Student: The target is a YbjN domain-containing protein from Corynebacterium: MPQSPTAHDPNDIQEFNLDAVAGILQDEKLDYRIDEHDGEKVIRTGFINAAISFILLDGSLTMEAMWRGAPSTDAAAQVLAATNEWNLTQFAPTIRFFELNEGTLAINALRHVVVSAGMSHNQVGSYVMSSIESAVQCFEWLEQQFPDLVTWKDEHHDH

The starting design is an 89-residue minibinder: MEKEIKKELDELADEAVKLVRKIDKEGKKDPGIKNFLKIMSSAKSKNAAESVFIFQFKLGQMSYSGWGDYPEFKEILKKKEELYKRLKS

Predicted complex (target, then binder):
């Protein structure tokens, strides 16, 4: 039997694909681009202190944000202490650091959600918006820990 | 101009907090209200661009969590969109 047209229920679970993230960003009038990394689609967006990517891999949707600050490896003990403090006291995002290149560290924020059972429009919207907000707030907290690394607020004197 | 937008953002934050407290008293009882109030308060110590960012994402998140069904909350979202356009232009 033919079915009636489906109602527009934003809480109906639907099969997830990464275009749903782009749809949220478009609806919120946020700039983004669709990119490719190792044959996988990536949604990228950016803010003054963060480069943010959304990646779907193996049924997991991941937001990965890279902080604009770049600590020296000489500060590794302080970075370790700060990242441990955040991860022990905050639900999300999880942050990690790694050597970006010789002498320089990068700090990334990550948030994962399993999407293999699908998501509703509202679940995607809540995830995207809360993940971005929490990543930028986390990085703002890092800026309080490492104020000397915040060079982009000096009216672009370092450009 | 940026100072004017910041003033309007602070007024919008006060309006949003008042609305959320009112609806909470009327029985909504969203467990996320405490975090919302904390975040809106913190926005007042930020510059205009940072405040717009907080409003965009925190009010957006709330709209996907059932608050989008309240007509008064839709008006808050409309005002946020107008301020966002002014700052971006």
């Amino acid at each position: 039997m033919p079915q009636s047209p489906t109602a527009h229920d934003p809480n109906d679970i639907q099969e997830f694909n990464l275009d749903a993230v782009a749809g949220i960003l478009q609806d919120e009038k946020l700039d983004y681009r669709i990119d490719e990394h190792d044959g996988e689609k990536v949604i990228r967006t950016g803010f003054i202190n963060a480069a943010i990517s959304f990646i779907l891999l193996d049924g997991s949707l991941t937001m990965e944000a890279m902080w604009r600050g770049a600590p020296s490896t000489d500060a590794a003990a302080q970075v370790l202490a700060a990242t441990n403090e955040w991860n022990l006291t905050q639900f999300a995002p999880t942050i990690r650091f790694f050597e970006l290149n010789e002498g320089t560290l990068a700090i990334n924020a990550l948030r994962h959600v399993v999407v293999s059972a699908g998501m509703s429009h509202n679940q995607v919207g809540s995830y995207v918006m809360s993940s971005i907000e929490s990543a930028v707030q986390c990085f703002e907290w890092l800026e309080q820990q490492f104020p000397d690394l915040v060079t982009w607020k000096d009216e672009h004197h370092d450009h | 101009m940026e100072k004017e937008i910041k003033k309007e953002l602070d007024e919008l934050a006060d309006e949003a907090v008042k609305l959320v407290r009112k609806i909470d008293k009327e029985g909504k009882k969203d467990p996320g209200i405490k975090n919302f109030l904390k975040i809106m308060s913190s926005a007042k110590s930020k510059n205009a661009a940072e405040s717009v960012f907080i409003f965009q994402f925190k009010l957006g998140q709330m709209s996907y969590s059932g608050w989008g069904d309240y007509p008064e909350f839709k008006e808050i979202l409309k005002k946020k969109e107008e301020l966002y356009k002014r700052l971006k232009s």

How does it sit?

Tutor: Its third helix lays Phe53, Gln56, Phe57, Gln61 and Tyr64 against a mostly helical target surface, where hydrophobic Leu30, Phe47, Met129 and Ile132 lie alongside acidic Glu28 and Glu133. All structures and binding changes here are computed predictions, not measurements. Each round edits the template, meaning the best design so far.

Student: The first round puts aspartate in place of Phe57, which touches target Leu30, Phe47, Met129, Ile132 and Glu133, and histidine in place of Tyr84, which grazes target Lys29. Is that an improvement?

Tutor: No, a large predicted regression, with no reliable pose. Burying a charge among hydrophobic residues is the likely problem, though the two edits aren't separated.

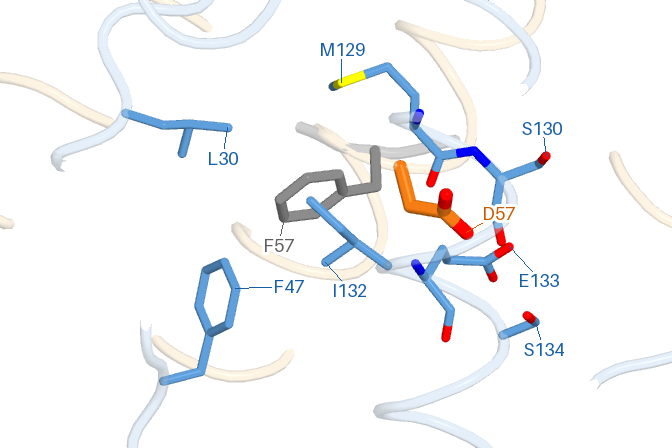
Aspartate (orange) in place of Phe57 (gray), overlaid on the template's pose, with target residues including Leu30, Phe47 and Ile132 in blue. Here and below, any dashes link polar atoms that lie close in one sampled model; the description keeps to bonds found in a majority of the models.

Student: Binder Lys46, in a loop, forms a salt bridge with target Glu140. Will leucine in its place let the binder engage more strongly?

Tutor: No, less strongly, by prediction, and the placement becomes uncertain. Leucine cannot pair with glutamate, which may matter in this template.

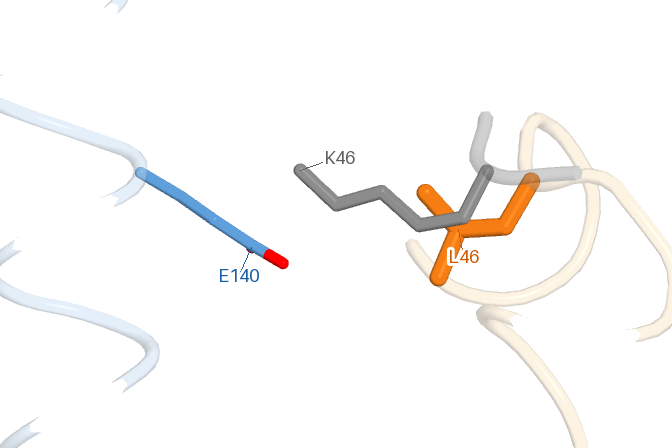
Leucine in place of Lys46, near target Glu140.

Student: Binder Tyr64 rests against target Ile24, Asn122, Gly125, Ser126 and Met129 and hydrogen-bonds to Glu28. Is histidine there a gain or a loss?

Tutor: Seemingly a large loss, with no dependable pose predicted. Histidine is probably too short to both cover that surface and reach target Glu28.

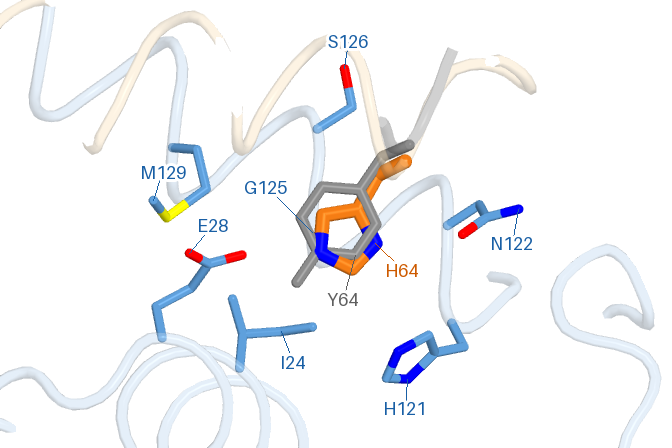
Histidine in place of Tyr64, near target Ile24, Glu28 and Met129.

Student: Up, down, or flat: binding after isoleucine in place of Phe57, on the hydrophobic patch around target Ile132?

Tutor: Up, in the prediction, so this becomes the template. Ile57 keeps target Leu30, Ile132 and Glu133. Binder Ile39 gains target Glu133 and Gln137, and binder Gln61 gains target Met129, while binder Glu50 loses both a repulsion and a salt bridge. A smaller hydrophobic residue may let its neighbours settle closer.

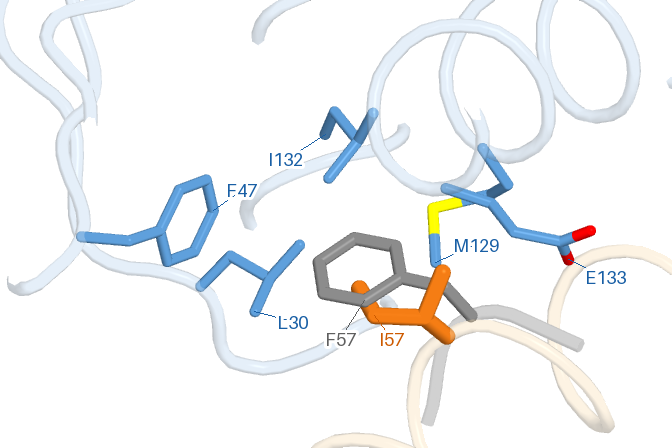
Isoleucine in place of Phe57, near target Leu30, Phe47 and Ile132.

Student: Next come histidine in place of Ile39, on helix 2 against target Glu133 and Gln137, and tyrosine in place of Gly60, which skims target Glu28 and Met129. Does binding improve?

Tutor: No, it is predicted to regress sharply, without a trustworthy pose. Tyrosine may not fit where glycine sits, or histidine may pack poorly.

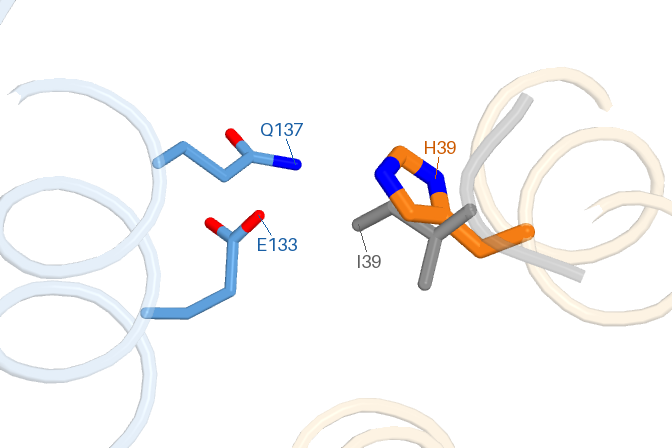
Histidine in place of Ile39, near target Glu133 and Gln137.

Student: Binder Lys58 forms a salt bridge with target Glu133, and binder Glu81, on helix 4, with target Lys29. Will tyrosine in place of both strengthen engagement?

Tutor: No, modelled binding is far weaker, and no clear pose emerges. Removing two charge pairs is a plausible cause.

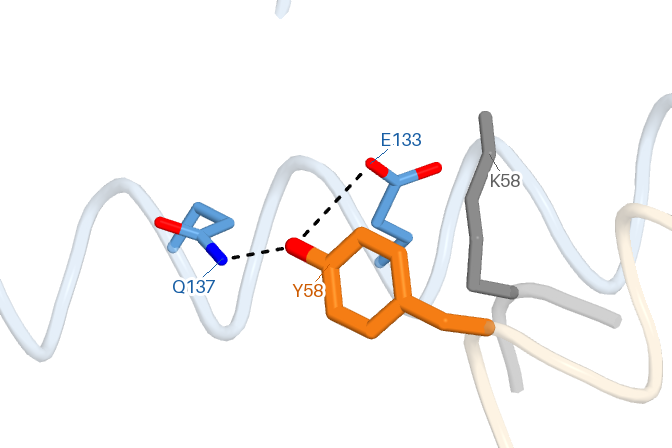
Tyrosine in place of Lys58, near target Glu133 and Gln137.

Student: Is aspartate in place of Glu81, that partner of target Lys29, a gain or a loss?

Tutor: A predicted gain, and it joins the template. Asp81 keeps the packing and the salt bridge, binder Phe53 picks up target Leu30, and binder Ile39 leaves target Gln137. The shorter acid perhaps adjusts the seating, but the contacts give no clear explanation.

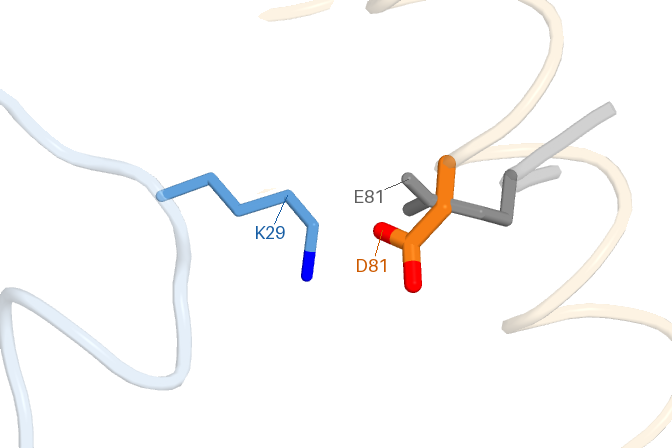
Aspartate in place of Glu81, near target Lys29.

Student: Now phenylalanine goes in place of Gln61, which touches target Met129 and Ser130, and glutamate in place of Tyr64, with its broad contact and hydrogen bond to target Glu28. Up, down, or flat?

Tutor: Far down, by prediction, with no settled pose. Glutamate removes the ring and probably repels target Glu28, though phenylalanine could also crowd the interface.

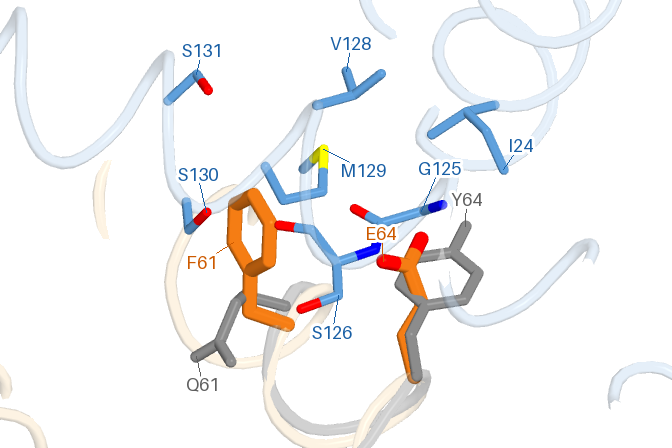
Glutamate in place of Tyr64 and phenylalanine in place of Gln61, overlaid on the template's pose near target Ile24, Met129 and Ser130.

Student: Take leucine in place of Phe53, which contacts target Leu30, Phe47 and Val136, with arginine in place of Tyr84, which leans on target Lys29. Is this an improvement?

Tutor: Yes, a computed improvement, and both edits enter the template. Leu53 touches only target Phe47, which binder Ile57 now reaches too, and Arg84 stays against target Lys29. Binder Lys46 and Asp81 lose their salt bridges, so those appear dispensable here. Leucine may make room for Ile57, but neither edit can be credited alone.

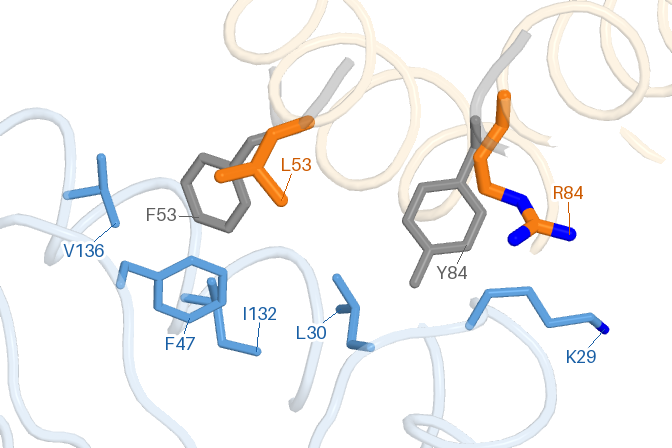
Leucine in place of Phe53 and arginine in place of Tyr84, near target Lys29, Leu30 and Phe47.

Student: Binder Gln56 hydrogen-bonds to the backbone of target Glu28 and Lys29 and lies against Leu30. Will glutamate in its place engage more strongly?

Tutor: No, much less strongly in the model, which finds no convincing pose. Glutamate cannot donate hydrogen bonds to backbone carbonyls, and its charge likely repels target Glu28.

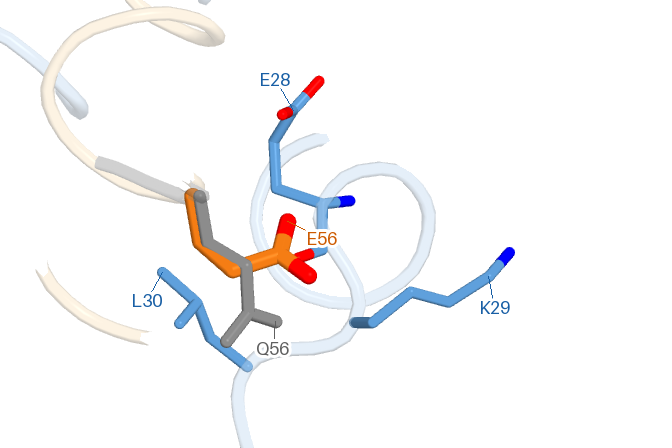
Glutamate in place of Gln56, near target Glu28, Lys29 and Leu30.

Student: And arginine in place of Gln56, against that same backbone: gain or loss?

Tutor: A predicted loss. Arginine keeps both backbone hydrogen bonds, and binder Lys46 regains target Glu140, but the contact with target Leu30 goes. Glutamine's size seems to suit bonding and packing together.

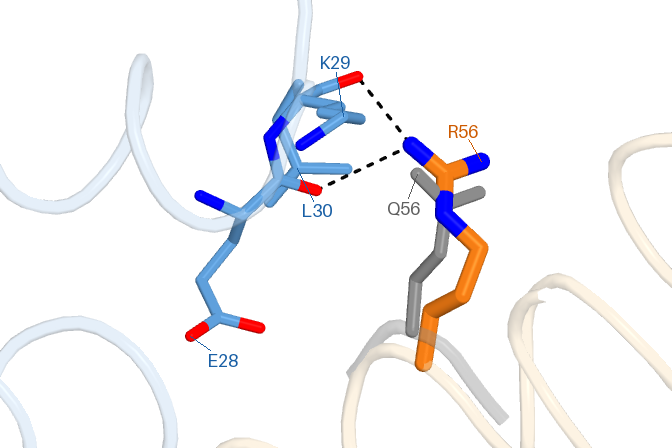
Arginine in place of Gln56, near target Glu28, Lys29 and Leu30.

Student: Up, down, or flat: threonine in place of Lys58, the partner of target Glu133?

Tutor: Down, as modelled. The salt bridge becomes a hydrogen bond, presumably a poorer match for an acid, and the return of binder Lys46's salt bridge doesn't compensate.

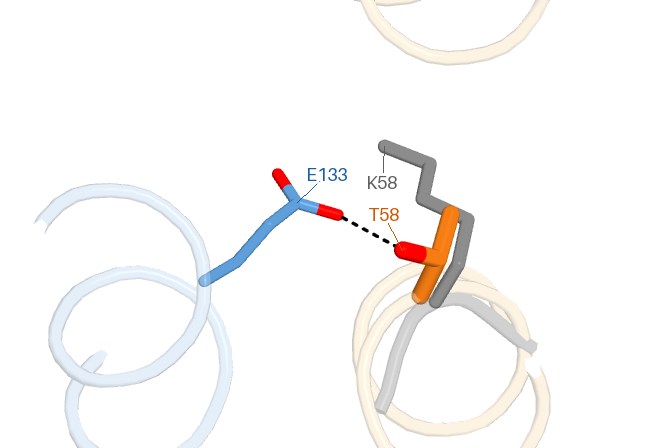
Threonine in place of Lys58, near target Glu133.

Student: Does isoleucine in place of Gln61, over target Met129 and Ser130, improve binding?

Tutor: No, a large regression is predicted, and the pose is unresolved. A rigid, branched side chain may fit badly where flexible, polar glutamine lies.

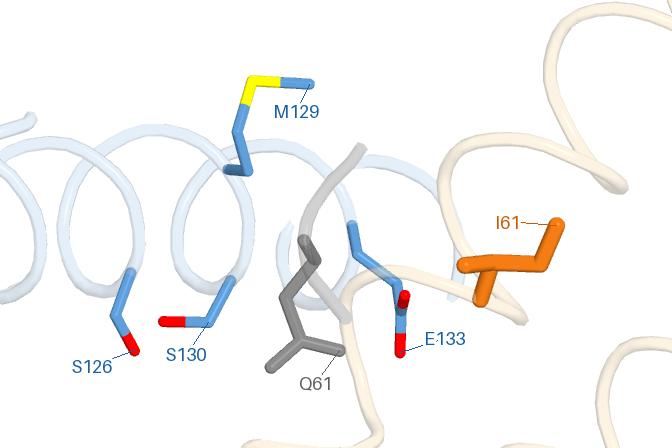
Isoleucine in place of Gln61, overlaid on the template's pose near target Met129 and Ser130.

Student: Will tyrosine in place of Lys58, this time alone, strengthen engagement at target Glu133?

Tutor: No, expected binding is far weaker. The ring touches Glu133 without pairing with its charge, and binder Ile39 loses contact with that residue. Together with the threonine result, this suggests the positive charge matters.

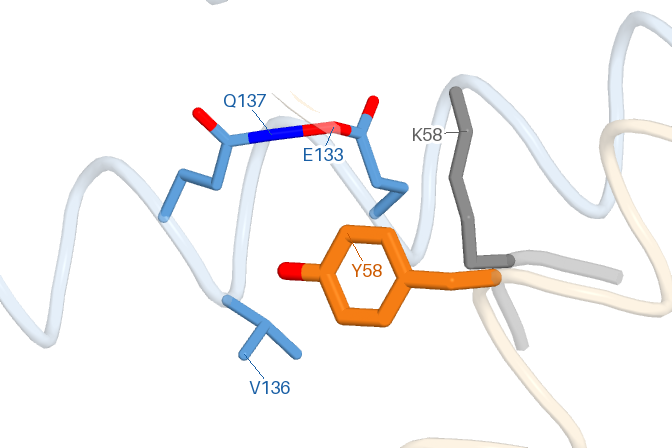
Tyrosine in place of Lys58, near target Glu133, Val136 and Gln137.

Student: Binder Asp81 now only brushes target Lys29. Is threonine in its place a gain or a loss?

Tutor: A large computed loss. Thr81 makes no lasting target contact, while binder Arg84 gains a hydrogen bond to the backbone of target Lys29. That hardly explains the drop, though longer-range charge attraction might.

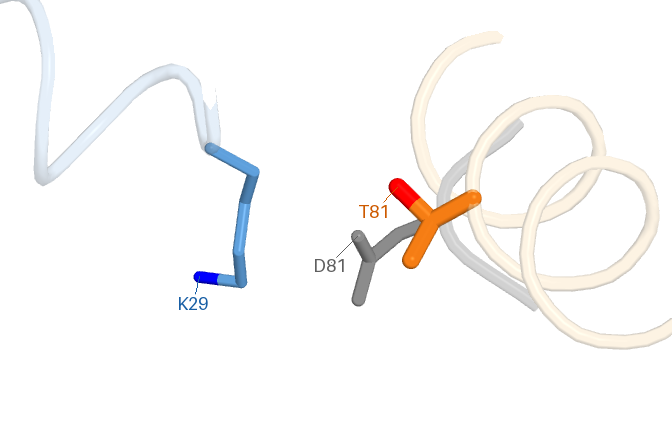
Threonine in place of Asp81, near target Lys29.

Student: Serine goes in place of both Gly32, on helix 2, and Val52, on helix 3, neither in steady contact with the target. Up, down, or flat?

Tutor: Far down, the model predicts. Neither serine holds a target contact. Binder Lys80 gains a salt bridge with target Glu28, but binder Gln56 loses target Lys29 and Leu30, and binder Arg84 also leaves Lys29. The edits may shift the binder's own helices.

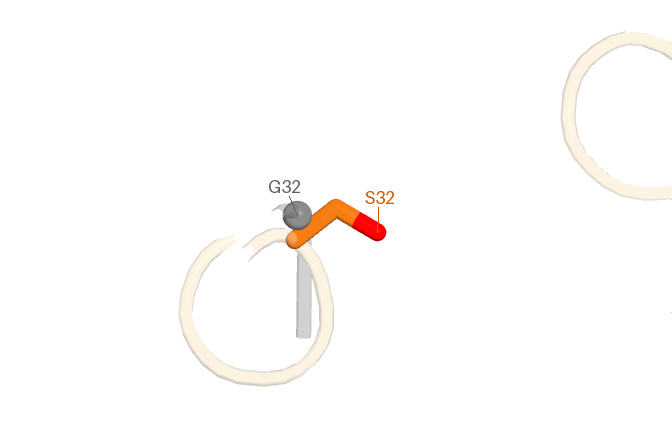
Serine in place of Gly32, with no target residue close enough to draw.

Student: Which design ranks best overall?

Tutor: The template carrying Leu53, Ile57, Asp81 and Arg84, which has a confidently modelled interface and is predicted to bind far better than the start: MEKEIKKELDELADEAVKLVRKIDKEGKKDPGIKNFLKIMSSAKSKNAAESVLIFQIKLGQMSYSGWGDYPEFKEILKKKDELRKRLKS

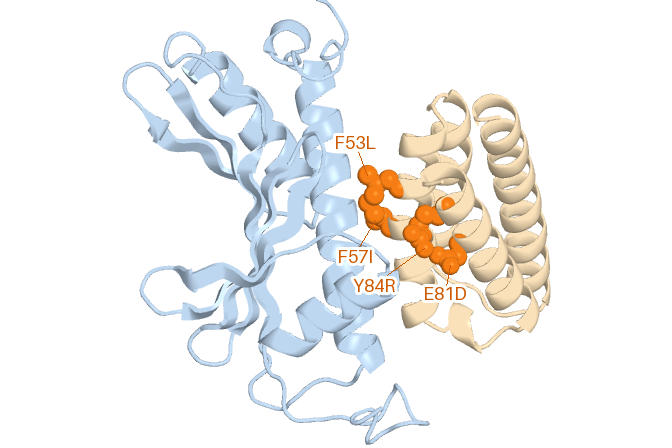
The final complex, with the target pale blue, the binder pale orange and side chains that differ from the start as orange spheres.

Student: What does this target want from a binder?

Tutor: The predictions favor an interface carried by helix 3. Around target Phe47 and Ile132, they prefer medium-sized hydrophobic side chains: Ile57 and, less certainly, Leu53, which arrives together with Arg84. They favor binder Tyr64 for broad packing and its hydrogen bond to target Glu28, Gln56 for the target backbone at Glu28 and Lys29, Gln61 over target Met129 and Ser130, a positive Lys58 opposite target Glu133, and a short acid at binder position 81 near target Lys29.

On the binder, they argue against acids at 56 and probably at 57 and 64, hydrophobic replacements at 61, and uncharged residues at 58 or 81. They also caution against assuming that positions without target contacts are free to change.